# Mutations of a nanobody directed at a Bacillota ABC transporter

The nanobody covered a largely helical surface of an ABC transporter from Bacillota, where exposed aromatic and aliphatic side chains lay among charged ones. All structures and binding outcomes were computed, not measured. Residues are numbered sequentially along each chain, rather than by an antibody scheme.

Target sequence: MSASCIYQLAEVCYRYQAAKSALDSVDLTVQAGEKIVLLGPNGSGKSTLQKILAGLIFATAGTVSAFGVNLTAAAMRDKSFAAVFRQKIGFVFQNSDVQIFCTSVLDEIMFGPLAMGLSFPEAKKRAEELLEYTGIRPLADCPPHHLSGGEKKKVAIAAILAVNPAVLILDEPTNGLDPKSQRWVIDAISELNQRGKTIIVATHHLELLPELADRVVVFGENHRILADGRHQSILADRELLLAANLIDPRYHVHLHGQDGHVHIHKEE

Starting nanobody: EVQLVESGGGLVQTGDSLRLSCAASGSNLDDLGAAWFRQAPGKQRELVARVLFENNEMYADFAKVRFTISRDTAKQTVYLQMSSLRPEDTAVYYCAVARKNKLYWGQGTQVTVSS

In silico complex, binder last:
């Protein structure tokens, strides 16, 4: 795999309203094909960073380069540039209700391809393939807002994949899902990365790191990156996990044997 | 509950521009997705454009050059700027907002484009 840089962030800051900081001097480089977990407590800046990478909000200080160009509000006001950029990025929000608009599951999946200029038969063929891939084909004619949380997640993912993005950004993609739906999401992320997609997942669930992360970027409550490394090193560093408010002092994290299972045990 | 009121429709000539407005009340639009749909006589309602947050915009193919969706969170208003209007753009235009398990719809505003 060629090591080509798709994101470069230098001293990135972000402030909501004048007094509220969400990111404080963040440096980050992302190579094509990486599978990265953004790990940290709620409110640490994970979602804010993801929105910056997706061009939904813009750094208040520092620089963000995406695909070799500066990612700024001015750049995104150019419709030609914005359309090209948006096709490269698929963002799966934690709450699927905010990104699903069409009256049927099939229409939701077809909208992106039609907007790209694919013919109706081409858009439908792609949508049918994604309905089979996600296992929601029986739901094709259903209104998507009446579906379970797991089913809505699959619809959102299918709709994003329909435009074939190079980067997938997922915000807490397993949160609130039943175990079968969580497994499906985890497996889908792994498979898509194996096919060459760049994956950036935000989570606070330590037990998922061995399956979700080649690389872990840890955020602290001070809105800074505290660590950037392999999941084995991150999980073995108790002081880091405590400093990031990811474990209770009464517990420890244990990687189990050669298969890398994560266990969280109360201290005796 | 979210309540949506569209305005700005009317009768215009081919080539004219028109700005549709959708005022929202009963909820905060800052984190909500918003969209414009249209329904021409005898046709199904179709998505024209959507916006997530301030600038995650997506347009139907017929709209991506001529129409611009935007929002003003201070005014809790979603806009559709339409330019170079054509007779085939004649339709009732609806605003929609997604919240929880429901799409909320406005009453619609008629746009009629004559030659």
């Amino acid at each position: 795999m060629s090591a080509s840089c798709i994101y470069q962030l230098a001293e990135v800051c972000y402030r909501y309203q004048a007094a509220k900081s969400a990111l404080d001097s963040v440096d980050l480089t992302v190579q094509a094909g990486e599978k990265i977990v953004l790990l940290g407590p709620n409110g640490s800046g994970k979602s804010t960073l993801q929105k910056i990478l997706a061009g939904l909000i813009f750094a208040t200080a520092g620089t963000v380069s995406a695909f070799g160009v500066n990612l700024t509000a001015a750049a995104m006001r150019d419709k030609s540039f914005a359309a090209v950029f948006r096709q490269k990025i698929g963002f799966v929000f934690q709450n699927s209700d905010v990104q699903i608009f069409c009256t049927s599951v099939l229409d939701e999946i077809m909208f992106g391809p039609l907007a790209m200029g694919l013919s109706f038969p081409e858009a439908k063929k792609r949508a049918e393939e994604l309905l089979e891939y996600t296992g929601i084909r029986p739901l094709a004619d259903c209104p998507p807002h009446h579906l379970s949380g797991g089913e809505k997640k699959k619809v959102a993912i299918a709709a994003i994949l329909a435009v074939n993005p190079a980067v997938l950004i997922l915000d807490e993609p397993t949160n609130g899902l039943d175990p079968k739906s969580q497994r499906w999401v985890i497996d889908a992320i792994s498979e898509l990365n194996q096919r060459g997609k760049t994956i950036i997942v935000a989570t606070h669930h330590l037990e998922l790191l061995p399956e979700l992360a080649d690389r872990v970027v840890v955020f602290g409550e001070n809105h800074r990156i505290l660590a950037d490394g392999r999941h084995q090193s991150i999980l073995a560093d108790r002081e880091l996990l405590l400093a990031a408010n990811l474990i209770d002092p009464r517990y420890h994290v244990h990687l189990h044997g050669q298969d890398g299972h994560v266990h969280i045990h109360k201290e005796e | 509950e979210v309540q949506l009121v569209e305005s700005g429709g009317g009768l215009v000539q081919t080539g004219d521009s028109l700005r549709l407005s959708c005022a929202a009340s009963g909820s905060n639009l800052d984190d909500l997705g918003a969209a414009w749909f249209r329904q021409a006589p005898g046709k199904q309602r179709e998505l024209v454009a959507r916006v997530l947050f301030e600038n995650n915009e997506m347009y139907a193919d017929f709209a991506k050059v001529r129409f611009t969706i935007s929002r003003d969170t201070a005014k809790q208003t979603v806009y559709l700027q339409m330019s170079s209007l054509r007779p085939e753009d004649t339709a009732v235009y609806y605003c929609a907002v997604a919240r929880k398990n429901k799409l909320y719809w406005g009453q619609g505003t008629q746009v009629t484009v004559s030659s």

In the starting design, which was the first lead, binder framework and loop residues surrounded target Phe101. CDR2 reached target Leu56 and Phe93, while CDR3 met target His145 and Lys152.

## Leu52Phe, Asn55Trp and Lys100Glu

Leu52Phe and Asn55Trp in CDR2, with Lys100Glu in CDR3, loosened the predicted hold on the target. Binder Leu52 had packed against target Phe93, Gln99 and Phe101, Asn55 had contacted target Leu56 and Arg86, and Lys100 had only grazed the surface. The variant could not be placed reliably, leaving the effects of added bulk and reversed charge unresolved.

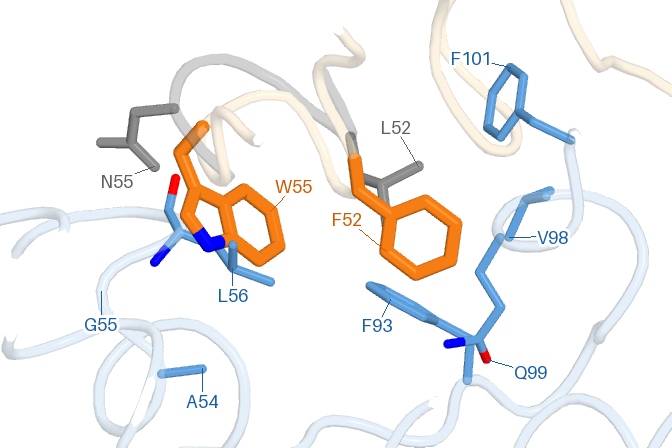
Leu52Phe and Asn55Trp are laid onto the earlier pose near target Leu56, Phe93 and Phe101, with old side chains gray, new ones orange and target residues blue. Here and below, any dashes link polar atoms that lie close in one sampled model; the text counts only contacts that most of the models share.

## Arg50Phe

Carrying Arg50Phe, the nanobody was predicted to be a weaker binder than the current lead. This CDR2 arginine had lain against target Phe101. An aromatic replacement might have suited that neighbour, but no dependable pose emerged.

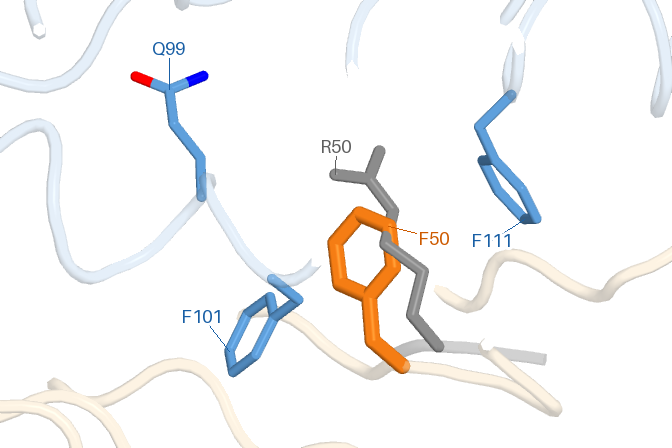
Arg50Phe is shown with target Gln99, Phe101 and Phe111.

## Asn101Ser

The Asn101Ser variant was predicted to bind far better and became the current lead. In CDR3, asparagine had hydrogen-bonded to target Lys152; serine instead bonded to target Asp97 and nestled against Pro144 and His145. Its smaller polar side chain plausibly let the loop sit closer. CDR2 contacts also shifted, with binder Glu54 gaining a salt bridge to target Lys51 and binder Leu52 leaving target Phe93.

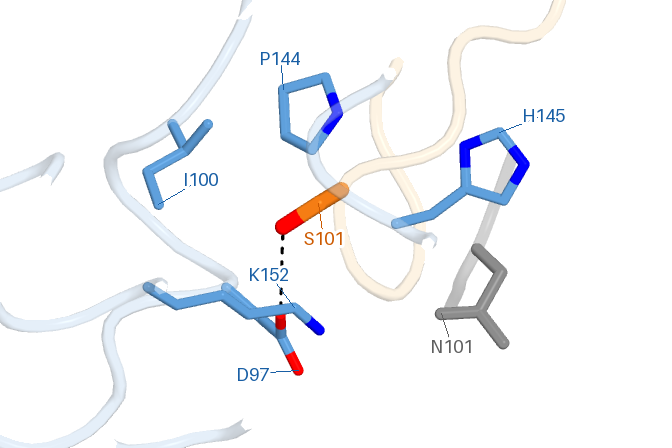
Asn101Ser is shown near target Asp97, Pro144, His145 and Lys152, with the old binder laid onto the new pose.

## Arg50Phe on the Ser101 background

There was reason to expect much weaker binding from Arg50Phe in this setting. Binder Arg50 now combined packing on target Phe101 with a salt bridge to target Glu108. Phenylalanine could not supply that charge, which may have contributed, although its own pose was uncertain.

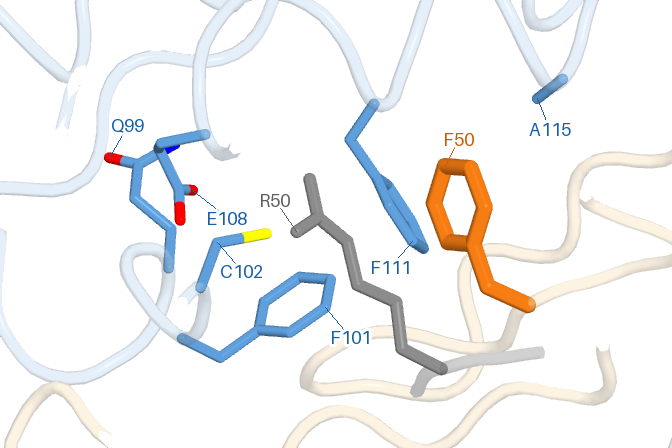
Arg50Phe is shown with target Phe101, Glu108 and Phe111.

## Tyr59Arg and Leu103Met

Once Tyr59Arg and Leu103Met were introduced, the nanobody became a far weaker binder in the model. Tyr59 in CDR2 had been peripheral, whereas Leu103 in CDR3 had rested on target Phe101 and Thr103. Without a credible pose, the loss could not be assigned to either the new charge or the more flexible methionine.

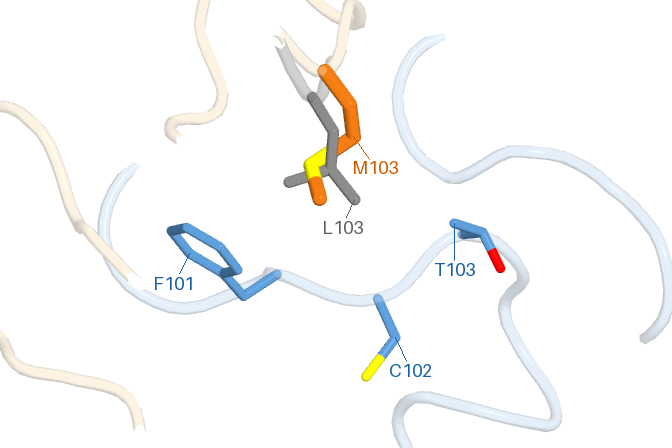
Leu103Met is laid onto the earlier pose beside target Phe101, Cys102 and Thr103.

## Ala98Asn

Ala98Asn left the computed hold about the same, and the lead was retained. The CDR3 asparagine kept alanine's contact with target Phe101 and added hydrogen bonds to the target backbone at Asp97 and Ile100. The cost of stripping water from an amide may have offset them.

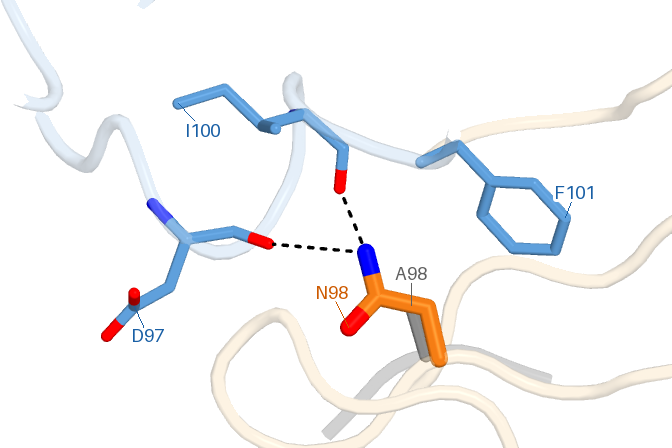
Ala98Asn is shown with target Asp97, Ile100 and Phe101.

## Ala34Leu

With Ala34Leu, predicted binding was essentially that of the current lead, which was kept. Both side chains at this CDR1 position merely brushed target Phe101, so the larger one apparently found little to grip. Binder Leu103 lost contact with target Thr103.

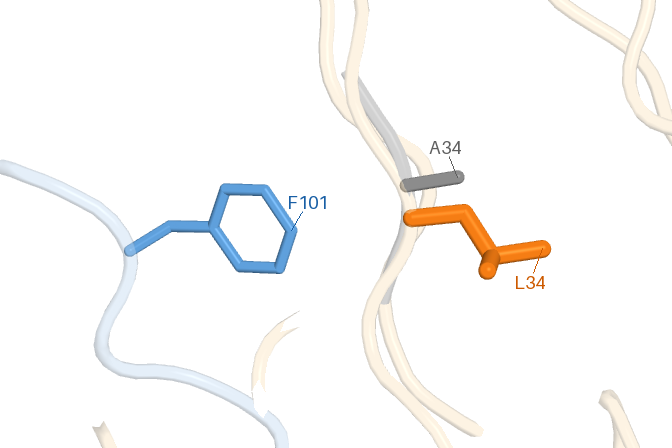
Ala34Leu is shown beside target Phe101.

## Asn56Tyr and Met58Gln

The variant combining Asn56Tyr and Met58Gln in CDR2 was predicted to bind better and took over as lead. Binder Tyr56 preserved contact with target Leu56 and extended to Phe93, a hydrophobic patch suited to a ring. Binder Gln58 largely surrendered methionine's packing on target Phe111. Elsewhere, binder Leu52 regained target Phe93, while binder Phe37 left target Phe101. Tyrosine was the likelier contributor, but neither mutation was tested alone.

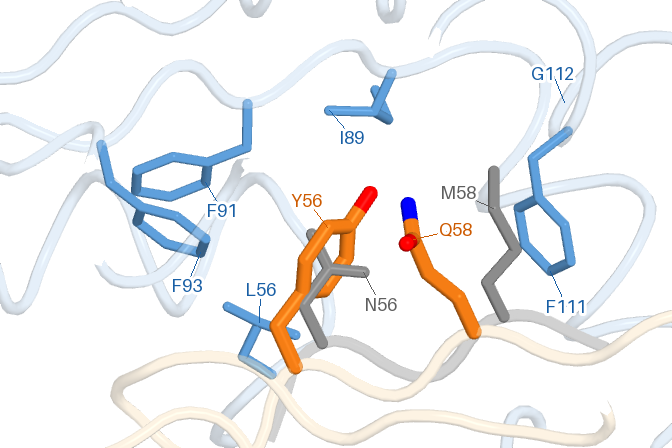
Asn56Tyr and Met58Gln are shown with target Leu56, Phe91, Phe93 and Phe111.

## Tyr59Arg, Ser101Thr and Leu103Ile

Tyr59Arg, Ser101Thr and Leu103Ile together were expected to weaken binding greatly. Binder Ser101 had hydrogen-bonded to the target backbone at Asp97 and Ile100, and binder Leu103 had packed on target Phe101. Beta-branched replacements might have crowded these sites, but the pose was unresolved, and the outlying Tyr59Arg had also featured in an earlier large loss.

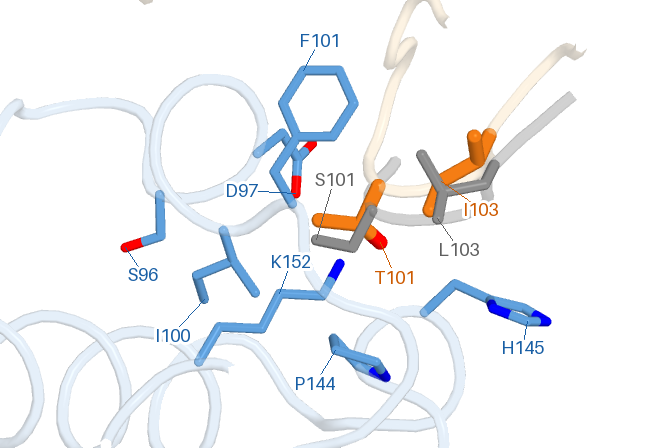
Ser101Thr and Leu103Ile are shown with target Asp97, Ile100, Phe101 and His145.

## Arg50Phe and Phe53Tyr

Once Arg50Phe and Phe53Tyr were introduced, predicted binding was weaker. Binder Phe50 packed on target Phe101 and Phe111 but gave up the salt bridge to Glu108. Binder Tyr53 kept phenylalanine's contact with target Val98, so the lost charge pair seemed the more likely cause.

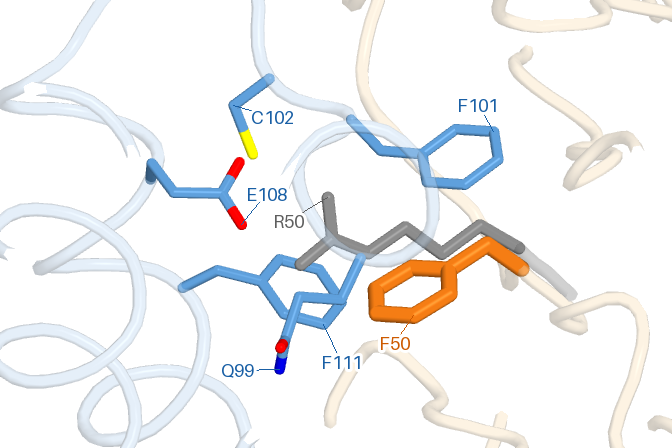
Arg50Phe is shown with target Phe101, Glu108 and Phe111.

## Val51Trp, Gln58Tyr and Ser101Arg

Val51Trp, Gln58Tyr and Ser101Arg made the modelled hold much looser. The two CDR2 positions had made only marginal contact. Arginine, however, brought length and positive charge to serine's snug site near target Lys152. Crowding or repulsion was plausible, though no reliable arrangement was found and the mutations were not separated.

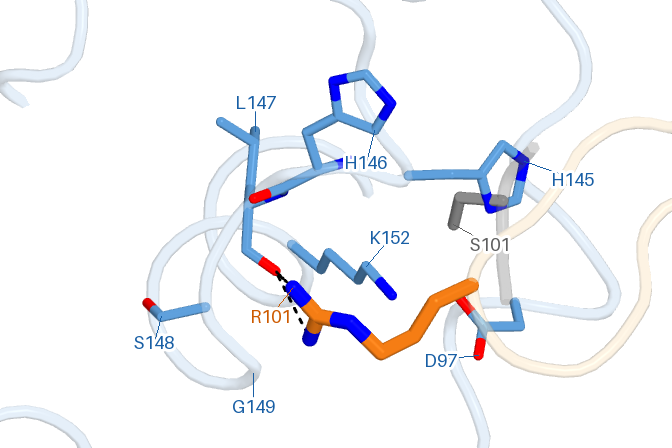
Ser101Arg is shown with target Asp97, His145 and Lys152.

## Ser101Phe

Carrying Ser101Phe, the nanobody was a far weaker predicted binder than the current lead. The ring packed against target Asp97, Ile100, Pro144, His145 and Lys152, but serine's hydrogen bonds to the target backbone disappeared. The flanking binder lysines, Lys100 and Lys102, also lost contacts. This single mutation suggested that close polar pairing mattered more here than broad packing.

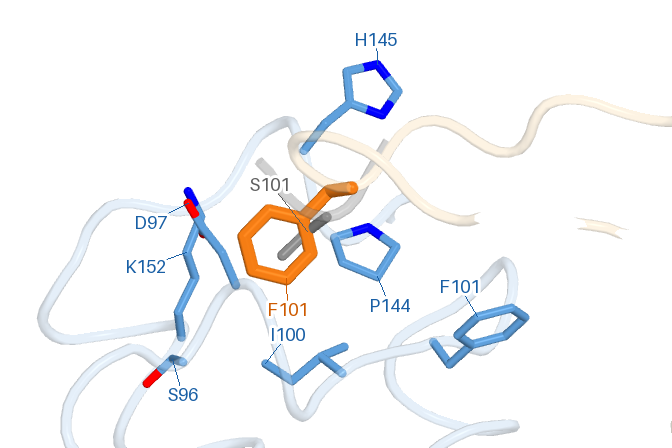
Ser101Phe is shown with target Asp97, Ile100, Pro144, His145 and Lys152.

## Arg50Phe, Val51Tyr and Ser101Glu

The variant with Arg50Phe, Val51Tyr and Ser101Glu was predicted to bind far worse. Binder Phe50 again traded the salt bridge to target Glu108 for packing on Phe111, while Tyr51 remained marginal. Binder Glu101 lost serine's hydrogen bonds and scarcely met the target, perhaps because of its length or repulsion from target Asp97. The individual contributions remained unknown.

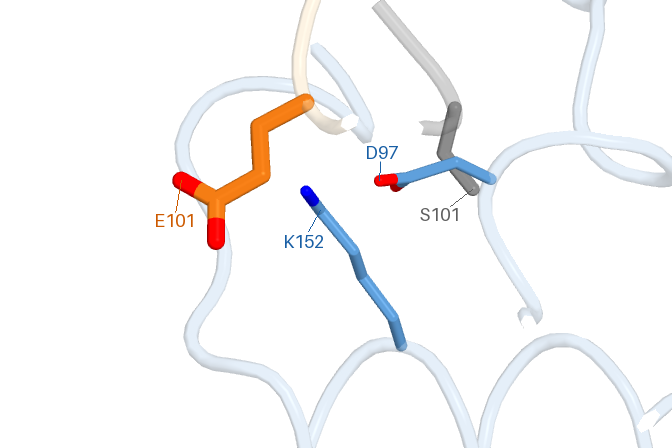
Ser101Glu is shown near target Asp97 and Lys152, with the old binder laid onto the new pose.

## Ala34Leu, Leu52Ile and Phe53Tyr

There was reason to expect stronger binding from Ala34Leu, Leu52Ile and Phe53Tyr, and this candidate became the current lead. Binder Ile52 exchanged target Phe101 for Val98 while keeping Phe93 and Gln99. Binder Tyr53 added target Phe93 to its Val98 contact, and binder Asn55 gained packing and a hydrogen bond at target Leu56. Binder Leu34 stayed at the fringe. A closer hydrophobic fit of CDR2 was a reasonable inference, although no single mutation could be credited.

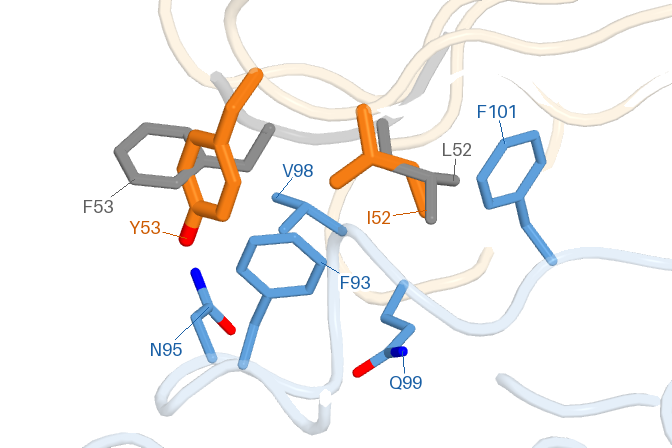
Leu52Ile and Phe53Tyr are shown with target Phe93, Val98, Gln99 and Phe101.

## Arg50Phe and Ala98Asn

Once Arg50Phe and Ala98Asn were introduced, predicted binding was neither appreciably tighter nor weaker, and the lead stood. Binder Phe50 kept contact with target Phe101 but lost the bridge to Glu108. Binder Asn98 left target Phe101 and hydrogen-bonded to His145 and the backbone of Asp97 and Ile100. Binder Ala35, Phe37 and Leu47 closed onto target Phe101. These gains may have compensated, suggesting that the value of the salt bridge depended on context.

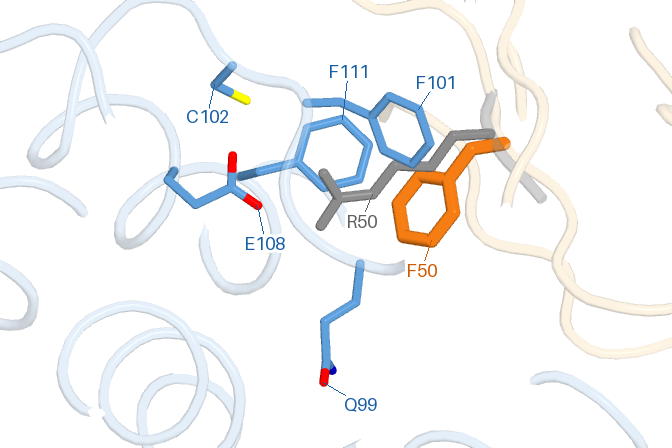
Arg50Phe is shown with target Phe101, Glu108 and Phe111.

## The final design and the preferences of the target

The best design carried Ala34Leu, Leu52Ile, Phe53Tyr, Asn56Tyr, Met58Gln and Asn101Ser. It was predicted to bind far better than the start, with moderate confidence in its interface.

Final nanobody: EVQLVESGGGLVQTGDSLRLSCAASGSNLDDLGLAWFRQAPGKQRELVARVIYENYEQYADFAKVRFTISRDTAKQTVYLQMSSLRPEDTAVYYCAVARKSKLYWGQGTQVTVSS

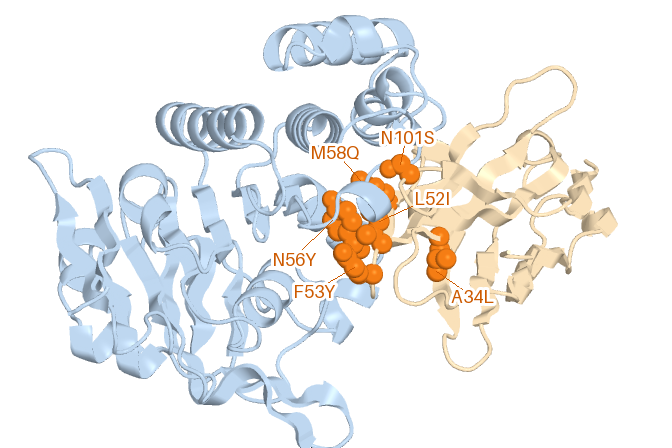
The final complex is shown with the target pale blue, the binder pale orange and the mutated side chains as orange spheres.

The predictions most clearly favored a small polar residue, serine, at binder position 101, bonding to the target backbone at Asp97 and Ile100. In CDR2, they favored an aliphatic residue at 52 and tyrosines at 53 and 56, covering target Leu56, Phe91, Phe93 and Val98, although these arrived in combinations. Binder Arg50, Ala98 and Leu103 enclosed target Phe101, with arginine also pairing with target Glu108. Binder Glu54 and Glu57 complemented target Lys51 and Arg86, while binder Leu47 covered target Phe111; these were never varied.

The predictions argued against bulk at binder position 101 and, in most settings, against replacing Arg50 with phenylalanine. Charged residues at 101, Tyr59Arg and replacements of Leu103 warranted caution, but were tested only alongside other mutations. Extra contacts alone did not ensure a predicted gain.